# Designing a minibinder against a fumarylacetoacetase-like C-terminal domain-containing protein

Target sequence: MKLLQFSYKNSDGIRAGFLDGDNVVDINKEDPKLPSTLIELLKTNSISKVKKISAKSPVPLSGITLKAPVHGNDKVLCVGLNYKDHCEEQKLTPPELPFIFNKFPSTVVGPNDTIKLKMDVSKAVVCEIELTVVIGKKASKVDSSHAFDYVLGYTIAQDIGATDWEKNKKISQLLLGKAMDTFCPIGPWIVTSDEIGNPQNLNVKCSINGVQKQKSNTNQFIHKIPDIIARLSNVMTLLPGDIILTGTPGGVGVYRNPPEFLQPGDVITSEIENIGTFETRVEEF

Starting binder sequence: GPYDDYLAEMKEEFGDEYEEIFDSGNADAFFDNAELQAEYTYKLYKLMKQFEDDPDSPEYKALKDQAFAELRAGIEAIRAQAAQ

The predicted pose of the binder on its target:
Amino acid sequence: MKLLQFSYKNSDGIRAGFLDGDNVVDINKEDPKLPSTLIELLKTNSISKVKKISAKSPVPLSGITLKAPVHGNDKVLCVGLNYKDHCEEQKLTPPELPFIFNKFPSTVVGPNDTIKLKMDVSKAVVCEIELTVVIGKKASKVDSSHAFDYVLGYTIAQDIGATDWEKNKKISQLLLGKAMDTFCPIGPWIVTSDEIGNPQNLNVKCSINGVQKQKSNTNQFIHKIPDIIARLSNVMTLLPGDIILTGTPGGVGVYRNPPEFLQPGDVITSEIENIGTFETRVEEF
Amino acid sequence: GPYDDYLAEMKEEFGDEYEEIFDSGNADAFFDNAELQAEYTYKLYKLMKQFEDDPDSPEYKALKDQAFAELRAGIEAIRAQAAQ
């Protein structure tokens, strides 16, 4: 199942649905007893009921605007240095333990939203395509052998970052570099665990203005998804709708030769096998 | 695109030294160069917008050449600092 959030054209209301061919099934419209947002469907343990919906009034995908597939989540967690090829481009030995950082949920935007660059704040912003785990149920002190039981599914995120803040010579500001408004585009939808296939063997591709910048496969993961979930859930409670950005492959702009940074007017294309594709425009704010 | 042209110009200007300039083994020099490149590419974007209706302007070409000369001077300054 491809779970999504959307608005009808000319409406700002966000509604949960799922993809059915070229149509979208509006979950709350088909069963008014079910919540109208993904976060509430998860909190009420209603996903099994969604799978039983026999759609009476599906709407064309062309009649809706896709929104971020998750809103109102508690956490955006990120794993750094988790691809072998990304470590190689930095001339780093793969880390023995996963490097964890975060973004605030306020950074999350959808597949039709723009990245807004404050060019007076940073001119050294890069994009980073990442397979993103969506937590389906509360996870605390989870054993790695059961970690996949807590996963709703997978989406695509862009881990946007201002490298001059992250790597500042005077003082590193990882949080400020990663947590600027709009710096976490996600989409186009969530592919559920039963449909994704092997999330640790998916082709990953990012292009800017039609030119390929990142191309790799999640088989490059240094730390595997079950181990990441086990480690994170030992430290904190993972809540329904929390997302984990699992790392980015090589080809990150600052490490290219010469270095490359996002400019106003750029179009980023993010693609992961068995999930889909979305484009993100970059604007000057 | 713009980065391909830039890469060709850098290799023509610096030759075999080009990859040494961007070697991450000296983190300070590497990130100083990255910030210099970020300033240069934004300046090129602004020039492109300023001259979007007259892209063959001799003034546009002259301002692009000046921006590259400033970049070259900045790279040489970073190299000189790293050699100390």
């Amino acid at each position: 199942m491809k779970l999504l959030q959307f608005s009808y054209k000319n409406s700002d209301g966000i509604r949960a649905g799922f993809l059915d061919g070229d149509n979208v099934v509006d979950i709350n419209k088909e069963d008014p007893k079910l919540p109208s947002t993904l976060i509430e469907l998860l909190k009420t343990n209603s996903i099994s009921k969604v799978k039983k919906i026999s759609a009476k009034s599906p709407v064309p995908l062309s009649g809706i605007t896709l929104k971020a597939p998750v809103h109102g989540n508690d956490k955006v967690l990120c794993v750094g240095l988790n691809y072998k090829d990304h470590c190689e481009e930095q001339k780093l030995t793969p880390p023995e333990l996963p490097f964890i950082f975060n973004k605030f949920p306020s950074t999350v935007v959808g597949p039709n939203d723009t990245i807004k660059l404050k060019m007076d704040v940073s001119k050294a912003v890069v994009c980073e395509i990442e397979l993103t785990v969506v937590i389906g149920k509360k996870a605390s002190k989870v054993d790695s052998s059961h970690a996949f039981d807590y996963v709703l599914g997978y989406t695509i995120a862009q881990d946007i970052g201002a490298t001059d803040w992250e790597k500042n010579k005077k003082i590193s500001q990882l949080l400020l570099g990663k947590a600027m408004d709009t710096f976490c585009p996600i989409g186009p939808w969530i592919v559920t665990s039963d449909e994704i296939g092997n999330p640790q063997n998916l082709n990953v591709k990012c292009s800017i203005n039609g030119v390929q910048k990142q191309k790799s496969n999640t088989n490059q993961f240094i730390h595997k998804i079950p181990d990441i979930i086990a480690r994170l859930s030992n430290v904190m409670t993972l809540l329904p709708g929390d997302i984990i950005l699992t790392g980015t492959p090589g080809g990150v702009g600052v490490y290219r030769n010469p270095p490359e940074f996002l400019q106003p007017g750029d179009v980023i294309t993010s693609e992961i096998e068995n999930i889909g594709t979305f484009e993100t425009r970059v604007e000057e704010f | 695109g713009p980065y391909d042209d830039y890469l060709a110009e850098m290799k023509e200007e610096f030759g075999d030294e080009y990859e040494e300039i961007f070697d991450s083994g000296n983190a300070d020099a590497f990130f100083d160069n990255a910030e210099l490149q970020a300033e240069y590419t934004y300046k090129l974007y602004k020039l492109m917008k300023q001259f979007e209706d007259d892209p063959d302007s001799p003034e546009y070409k002259a301002l692009k050449d000046q921006a590259f000369a400033e970049l070259r001077a900045g790279i040489e300054a970073i190299r000189a600092q790293a050699a100390q």

All interfaces here are computer models, and every effect on binding is predicted from them, not measured.

## A38->L

What happens when A38, in the binder's second helix, becomes leucine?

Result: The swap is predicted to impair binding severely, so the starting design remains the incumbent. A38 nestles against target K123, A124 and F261, whereas the leucine design cannot be placed reliably on the target. The space probably suits only a small side chain.

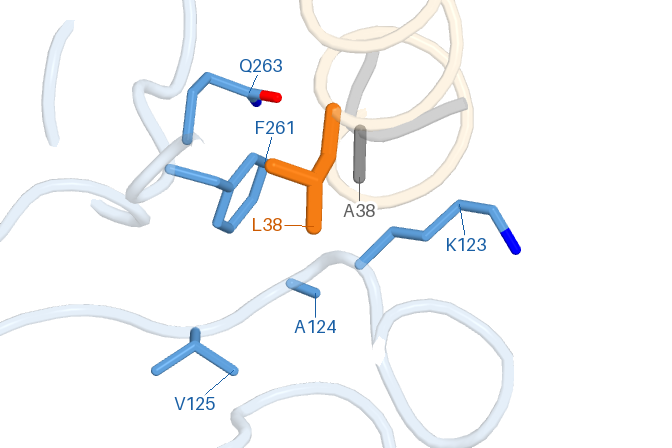
A38->L is overlaid on the earlier pose, with the old side chain gray, the new one orange and target K123, A124, V125, F261 and Q263 blue. Here and below, any dashes link polar atoms that lie close in one sampled model; a bond that most other predictions lack is treated as absent in the text.

## E35->F

How does the binder fare with phenylalanine replacing E35 in helix 2?

Result: It is predicted to bind far more tightly and becomes the incumbent. E35 touches only target D164, an acid beside an acid, while F35 reaches A124, T163, D164, K167 and F261. The ring likely relieves charge repulsion and buries more surface, outweighing the loss of packing between binder D32 and target K169.

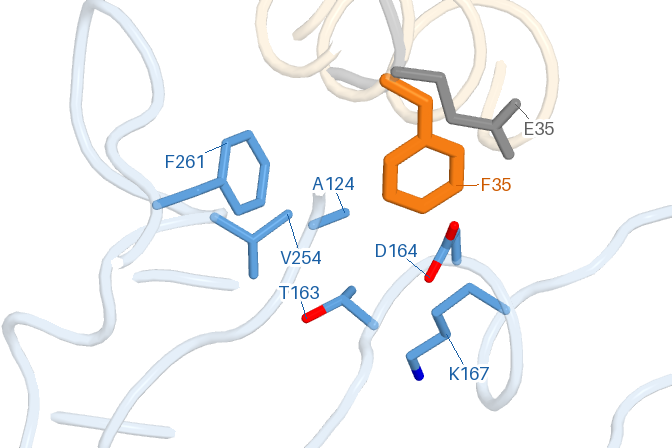
E35->F is shown with target A124, T163, D164, K167, V254 and F261.

## T41->H

What does histidine do in place of binder T41, further along helix 2?

Result: The modelled interaction gets weaker, and T41 stays. Threonine rests against target Q263, which histidine only grazes. The short, branched side chain seems to fit this spot better than a ring.

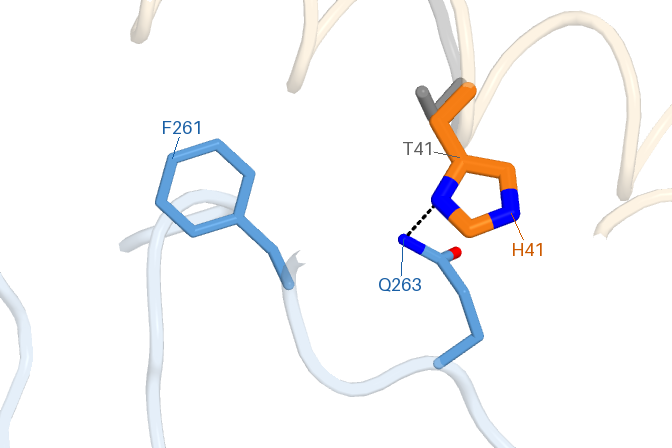
T41->H appears beside target F261 and Q263.

## A38->Y

What follows from putting tyrosine at binder position 38?

Result: The predicted effect is strongly negative, and the incumbent stands. Alanine's fit against target K123, A124 and F261 gives way to a complex with no dependable arrangement. There are no new contacts to interpret, but crowding by the ring is plausible.

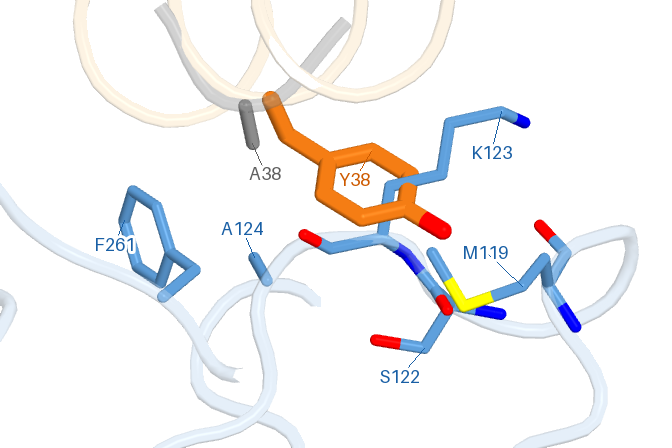
A38->Y is superimposed on the earlier pose among target M119, S122, K123, A124 and F261.

## A38->M

How does flexible methionine compare with alanine at the same position?

Result: This swap is expected to reduce affinity sharply, so A38 is kept. Again the design finds no trustworthy placement. With branched, aromatic and flexible replacements all faring badly, size is the likeliest obstacle beside target K123, A124 and F261.

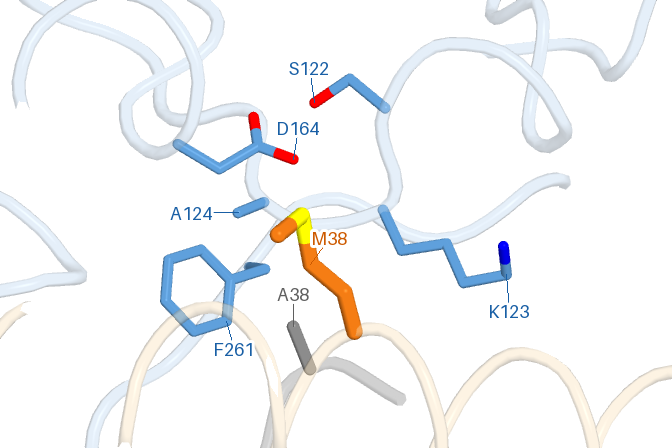
A38->M is laid over the earlier pose near target S122, K123, A124, D164 and F261.

## Y18->N and K43->E

What is the effect of pairing Y18->N in the binder's first helix with K43->E in its second?

Result: The pair is predicted to improve binding, and both swaps join the incumbent. Y18 lies along target N257, P258 and P259. N18 touches just N257 but hydrogen-bonds to it, as the backbone of binder G15 now does too. Binder Y42 and Y45 lose their packing against target E284 and P264, respectively.

Position 43 has no consistent target contact either way. The new hydrogen bonds may explain the gain, but neither swap can be credited alone.

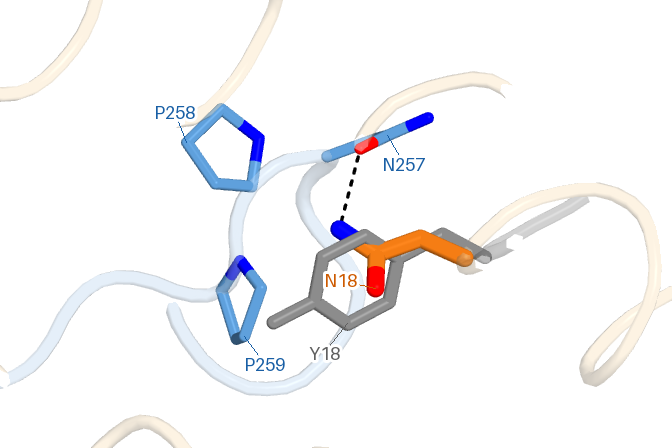
Y18->N is drawn with target N257, P258 and P259.

## N33->L

Does exchanging N33 for leucine in binder helix 2 change the prediction?

Result: The swap is expected to enhance affinity and is carried forward. Neither residue keeps in touch with the target, so direct contacts do not explain it. Elsewhere, binder L7, F22 and F35 pick up target P258, E89 and F261, respectively, while binder D32 and F35 lose packing against target K169 and K167. Leucine favors helices more than asparagine does and may steady this one.

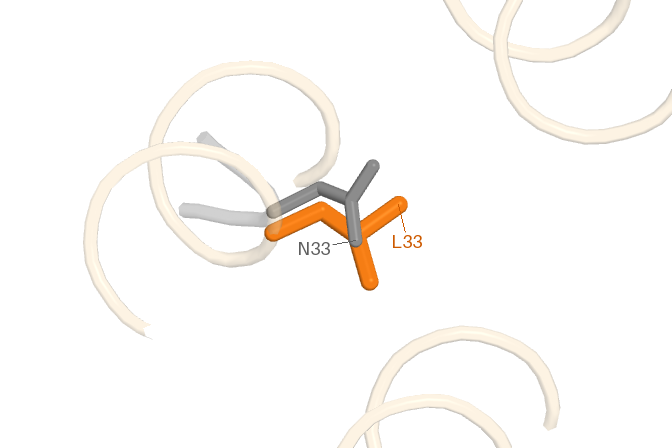
N33->L is shown with no target residue near enough to draw.

## F22->Y and F31->V

How does a design fare with tyrosine for F22 in helix 1 and valine for F31 in helix 2?

Result: It is predicted to bind much more weakly, and neither swap is kept. F22 lies against target E89, Q90 and K91, while Y22 merely brushes K91 and Y255. F31 covers target K167, V254 and Y255, while V31 meets only K169.

Binder K11, A34 and F35 also lose contacts, though F30 and Y45 gain some. Disrupting both aromatic patches probably causes the decline, but each swap's share is unknown.

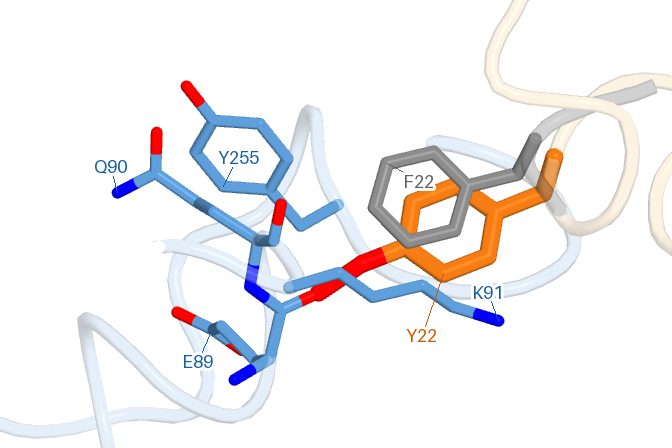
F22->Y appears with target E89, Q90, K91 and Y255.

## D23->N

What happens when binder D23, in helix 1, becomes its neutral counterpart asparagine?

Result: The predicted effect is negative, so D23 remains. Aspartate sits against target K91 and forms a salt bridge, whereas asparagine offers only a hydrogen bond. Other contacts shift in both directions, but the lost charge pairing is the simplest explanation.

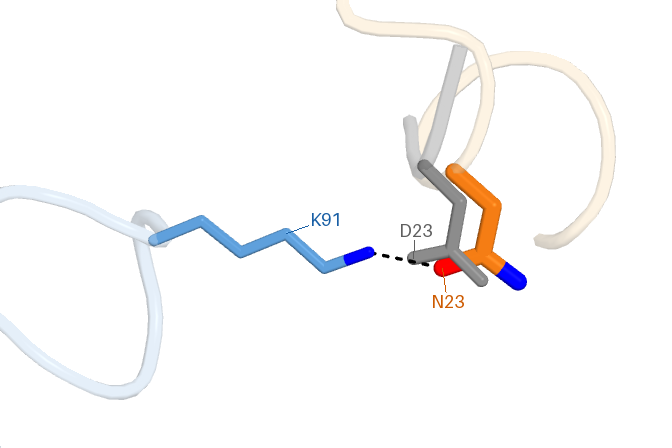
D23->N is pictured beside target K91.

## E39->Q

What does glutamine do in place of E39 in binder helix 2?

Result: The modelled interaction weakens, leaving the incumbent unchanged. E39 leans on target K123 and makes a salt bridge with it, while Q39 hardly reaches it. Binder K11 also slips off target N257. Like K91, target K123 appears to prefer an acidic partner.

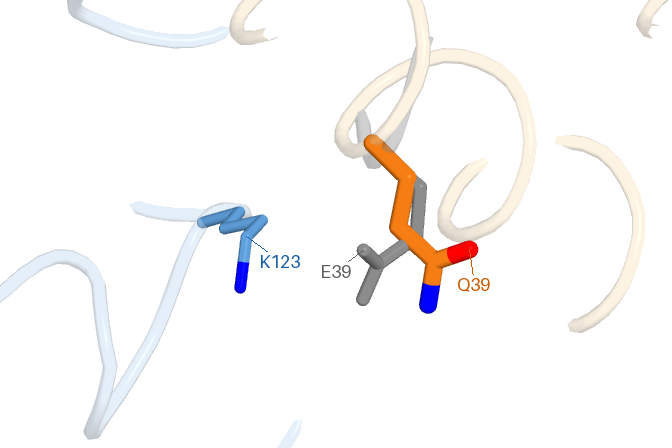
E39->Q is shown next to target K123.

## A34->Y

How does the binder respond to tyrosine replacing A34 in helix 2?

Result: A large drop in affinity is expected, and A34 stays. Alanine touches target P259. Tyrosine keeps that contact, adds target V254 and hydrogen-bonds to the backbone of R256. However, binder K11, F22 and F31 lose target N257, E89 and Y255, respectively. The ring may win its own contacts by displacing the surrounding interface.

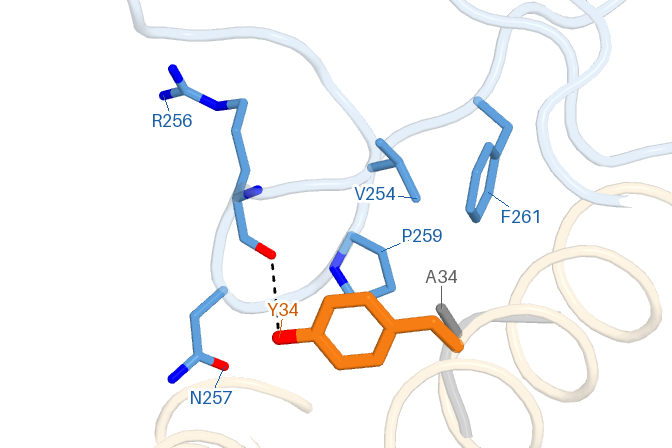
A34->Y is drawn among target V254, R256, N257, P259 and F261.

## F35->N

What comes of swapping binder F35 for asparagine?

Result: The modelled interaction gets far weaker, so F35 is retained. The ring spans target A124, T163, D164 and F261, while asparagine only skims A124 and D164. Binder L7, K11 and F22 lose contacts too. Since asparagine is also uncharged, the earlier gain from E35->F probably reflects filling this space and not just removing an acid.

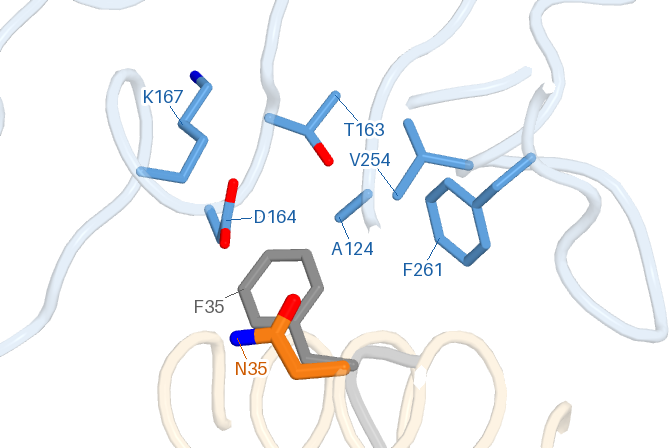
F35->N appears amid target A124, T163, D164, K167, V254 and F261.

## G15->S

What is predicted when binder G15, in helix 1, becomes serine?

Result: The design is predicted to bind more weakly and is set aside. Both residues hydrogen-bond to target N257 through the backbone, so that bond does not explain the difference. Binder L7, K11 and F22 lose contacts while N18, F35 and Y45 gain them. Glycine may permit a backbone shape that seats helix 1 better.

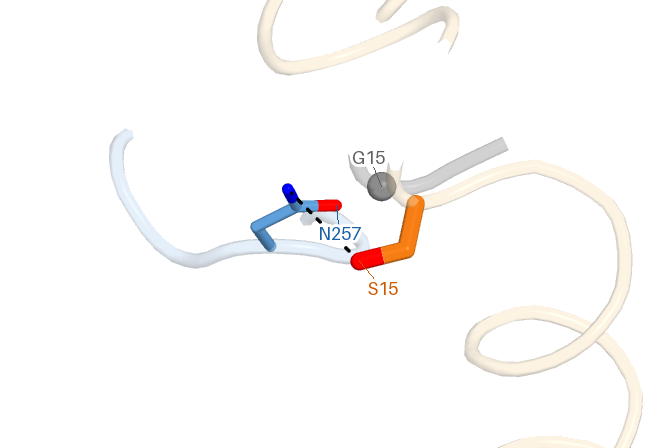
G15->S is pictured with target N257.

## Y3->F

How does phenylalanine compare with Y3, near the start of binder helix 1?

Result: The swap is predicted to impair binding, and Y3 stays. Tyrosine rests on target Q263, whereas phenylalanine makes no lasting contact. Binder F35 also trades target F261 for K167. The hydroxyl, the only chemical difference, may help hold the ring against this polar surface.

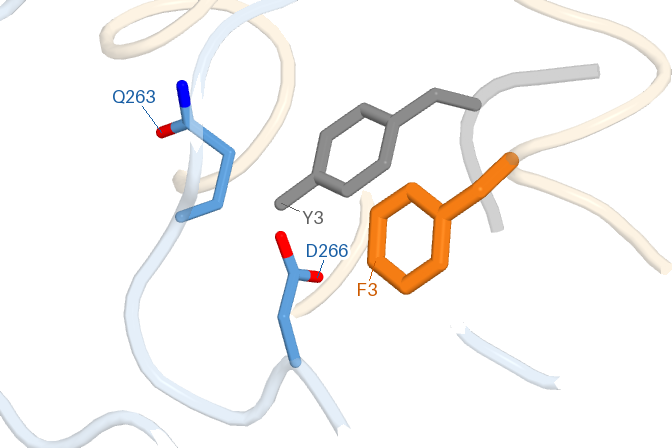
Y3->F is shown near target Q263 and D266.

## Y3->K and N18->L

What happens when binder helix 1 carries both lysine at position 3 and leucine at position 18?

Result: Together they are expected to reduce affinity, and both are dropped. K3 exchanges tyrosine's contact with target Q263 for a salt bridge to D266 and a hydrogen bond to the backbone of F261. L18 touches target P258 but gives up the hydrogen bond to N257. That loss may outweigh the new bonds, though the two swaps cannot be separated.

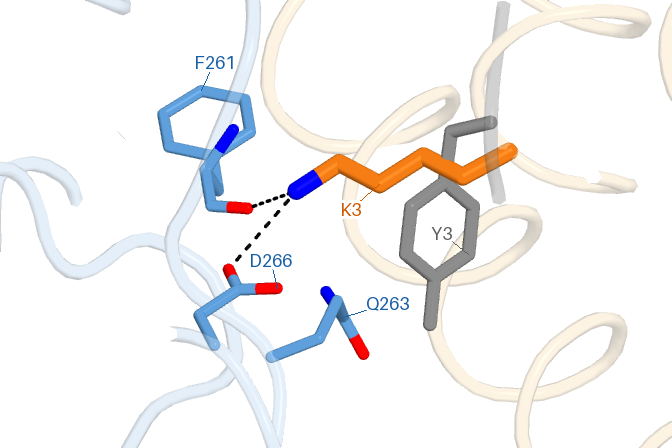
Y3->K is drawn with target F261, Q263 and D266.

## F31->W

What does tryptophan do in place of F31 in binder helix 2?

Result: Its predicted effect is negative, and the incumbent holds. Both rings contact target K167, V254 and Y255. Binder F35 gains target K167, but binder Y3, F22 and A34 lose target Q263, E89 and P259, respectively. The larger ring perhaps nudges the binder out of position without finding new partners.

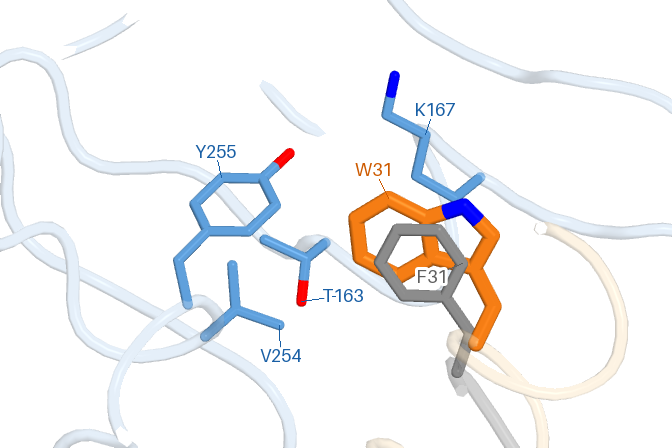
F31->W appears with target T163, K167, V254 and Y255.

## What this target wants from a binder

The best design overall carries Y18->N, N33->L, E35->F and K43->E. It is predicted to bind far more tightly than the starting design, through a confidently modelled interface.

Final binder sequence: GPYDDYLAEMKEEFGDENEEIFDSGNADAFFDLAFLQAEYTYELYKLMKQFEDDPDSPEYKALKDQAFAELRAGIEAIRAQAAQ

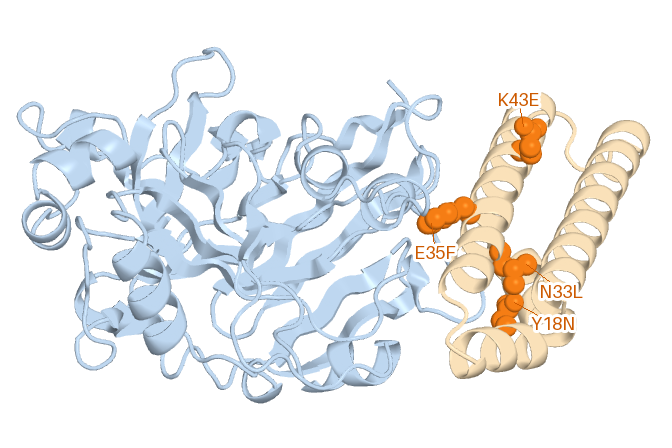
The whole final complex shows the target in pale blue and the binder in pale orange, with side chains that differ from the start as orange spheres.

The predictions favor aromatic packing flanked by charge pairs. The clearest case is phenylalanine at binder position 35, against target A124, T163, D164 and F261. Binder F31 covers target K167, V254 and Y255, while binder F22 lies along target E89 to K91. Acids are preferred at binder positions 23 and 39, opposite target K91 and K123.

The models also favor small binder residues at G15, A34 and A38, with Y3 and T41 beside target Q263. Binder N18 hydrogen-bonds to target N257, though its benefit is seen only together with E43, and L33 seems to help indirectly. Binder D32, Y42 and Y45 make further contacts but are untested.

The changes to avoid, by these predictions, are adding bulk at 34 or 38, enlarging the ring at 31, putting a small polar residue at 35, and neutralizing the acids at 23 and 39.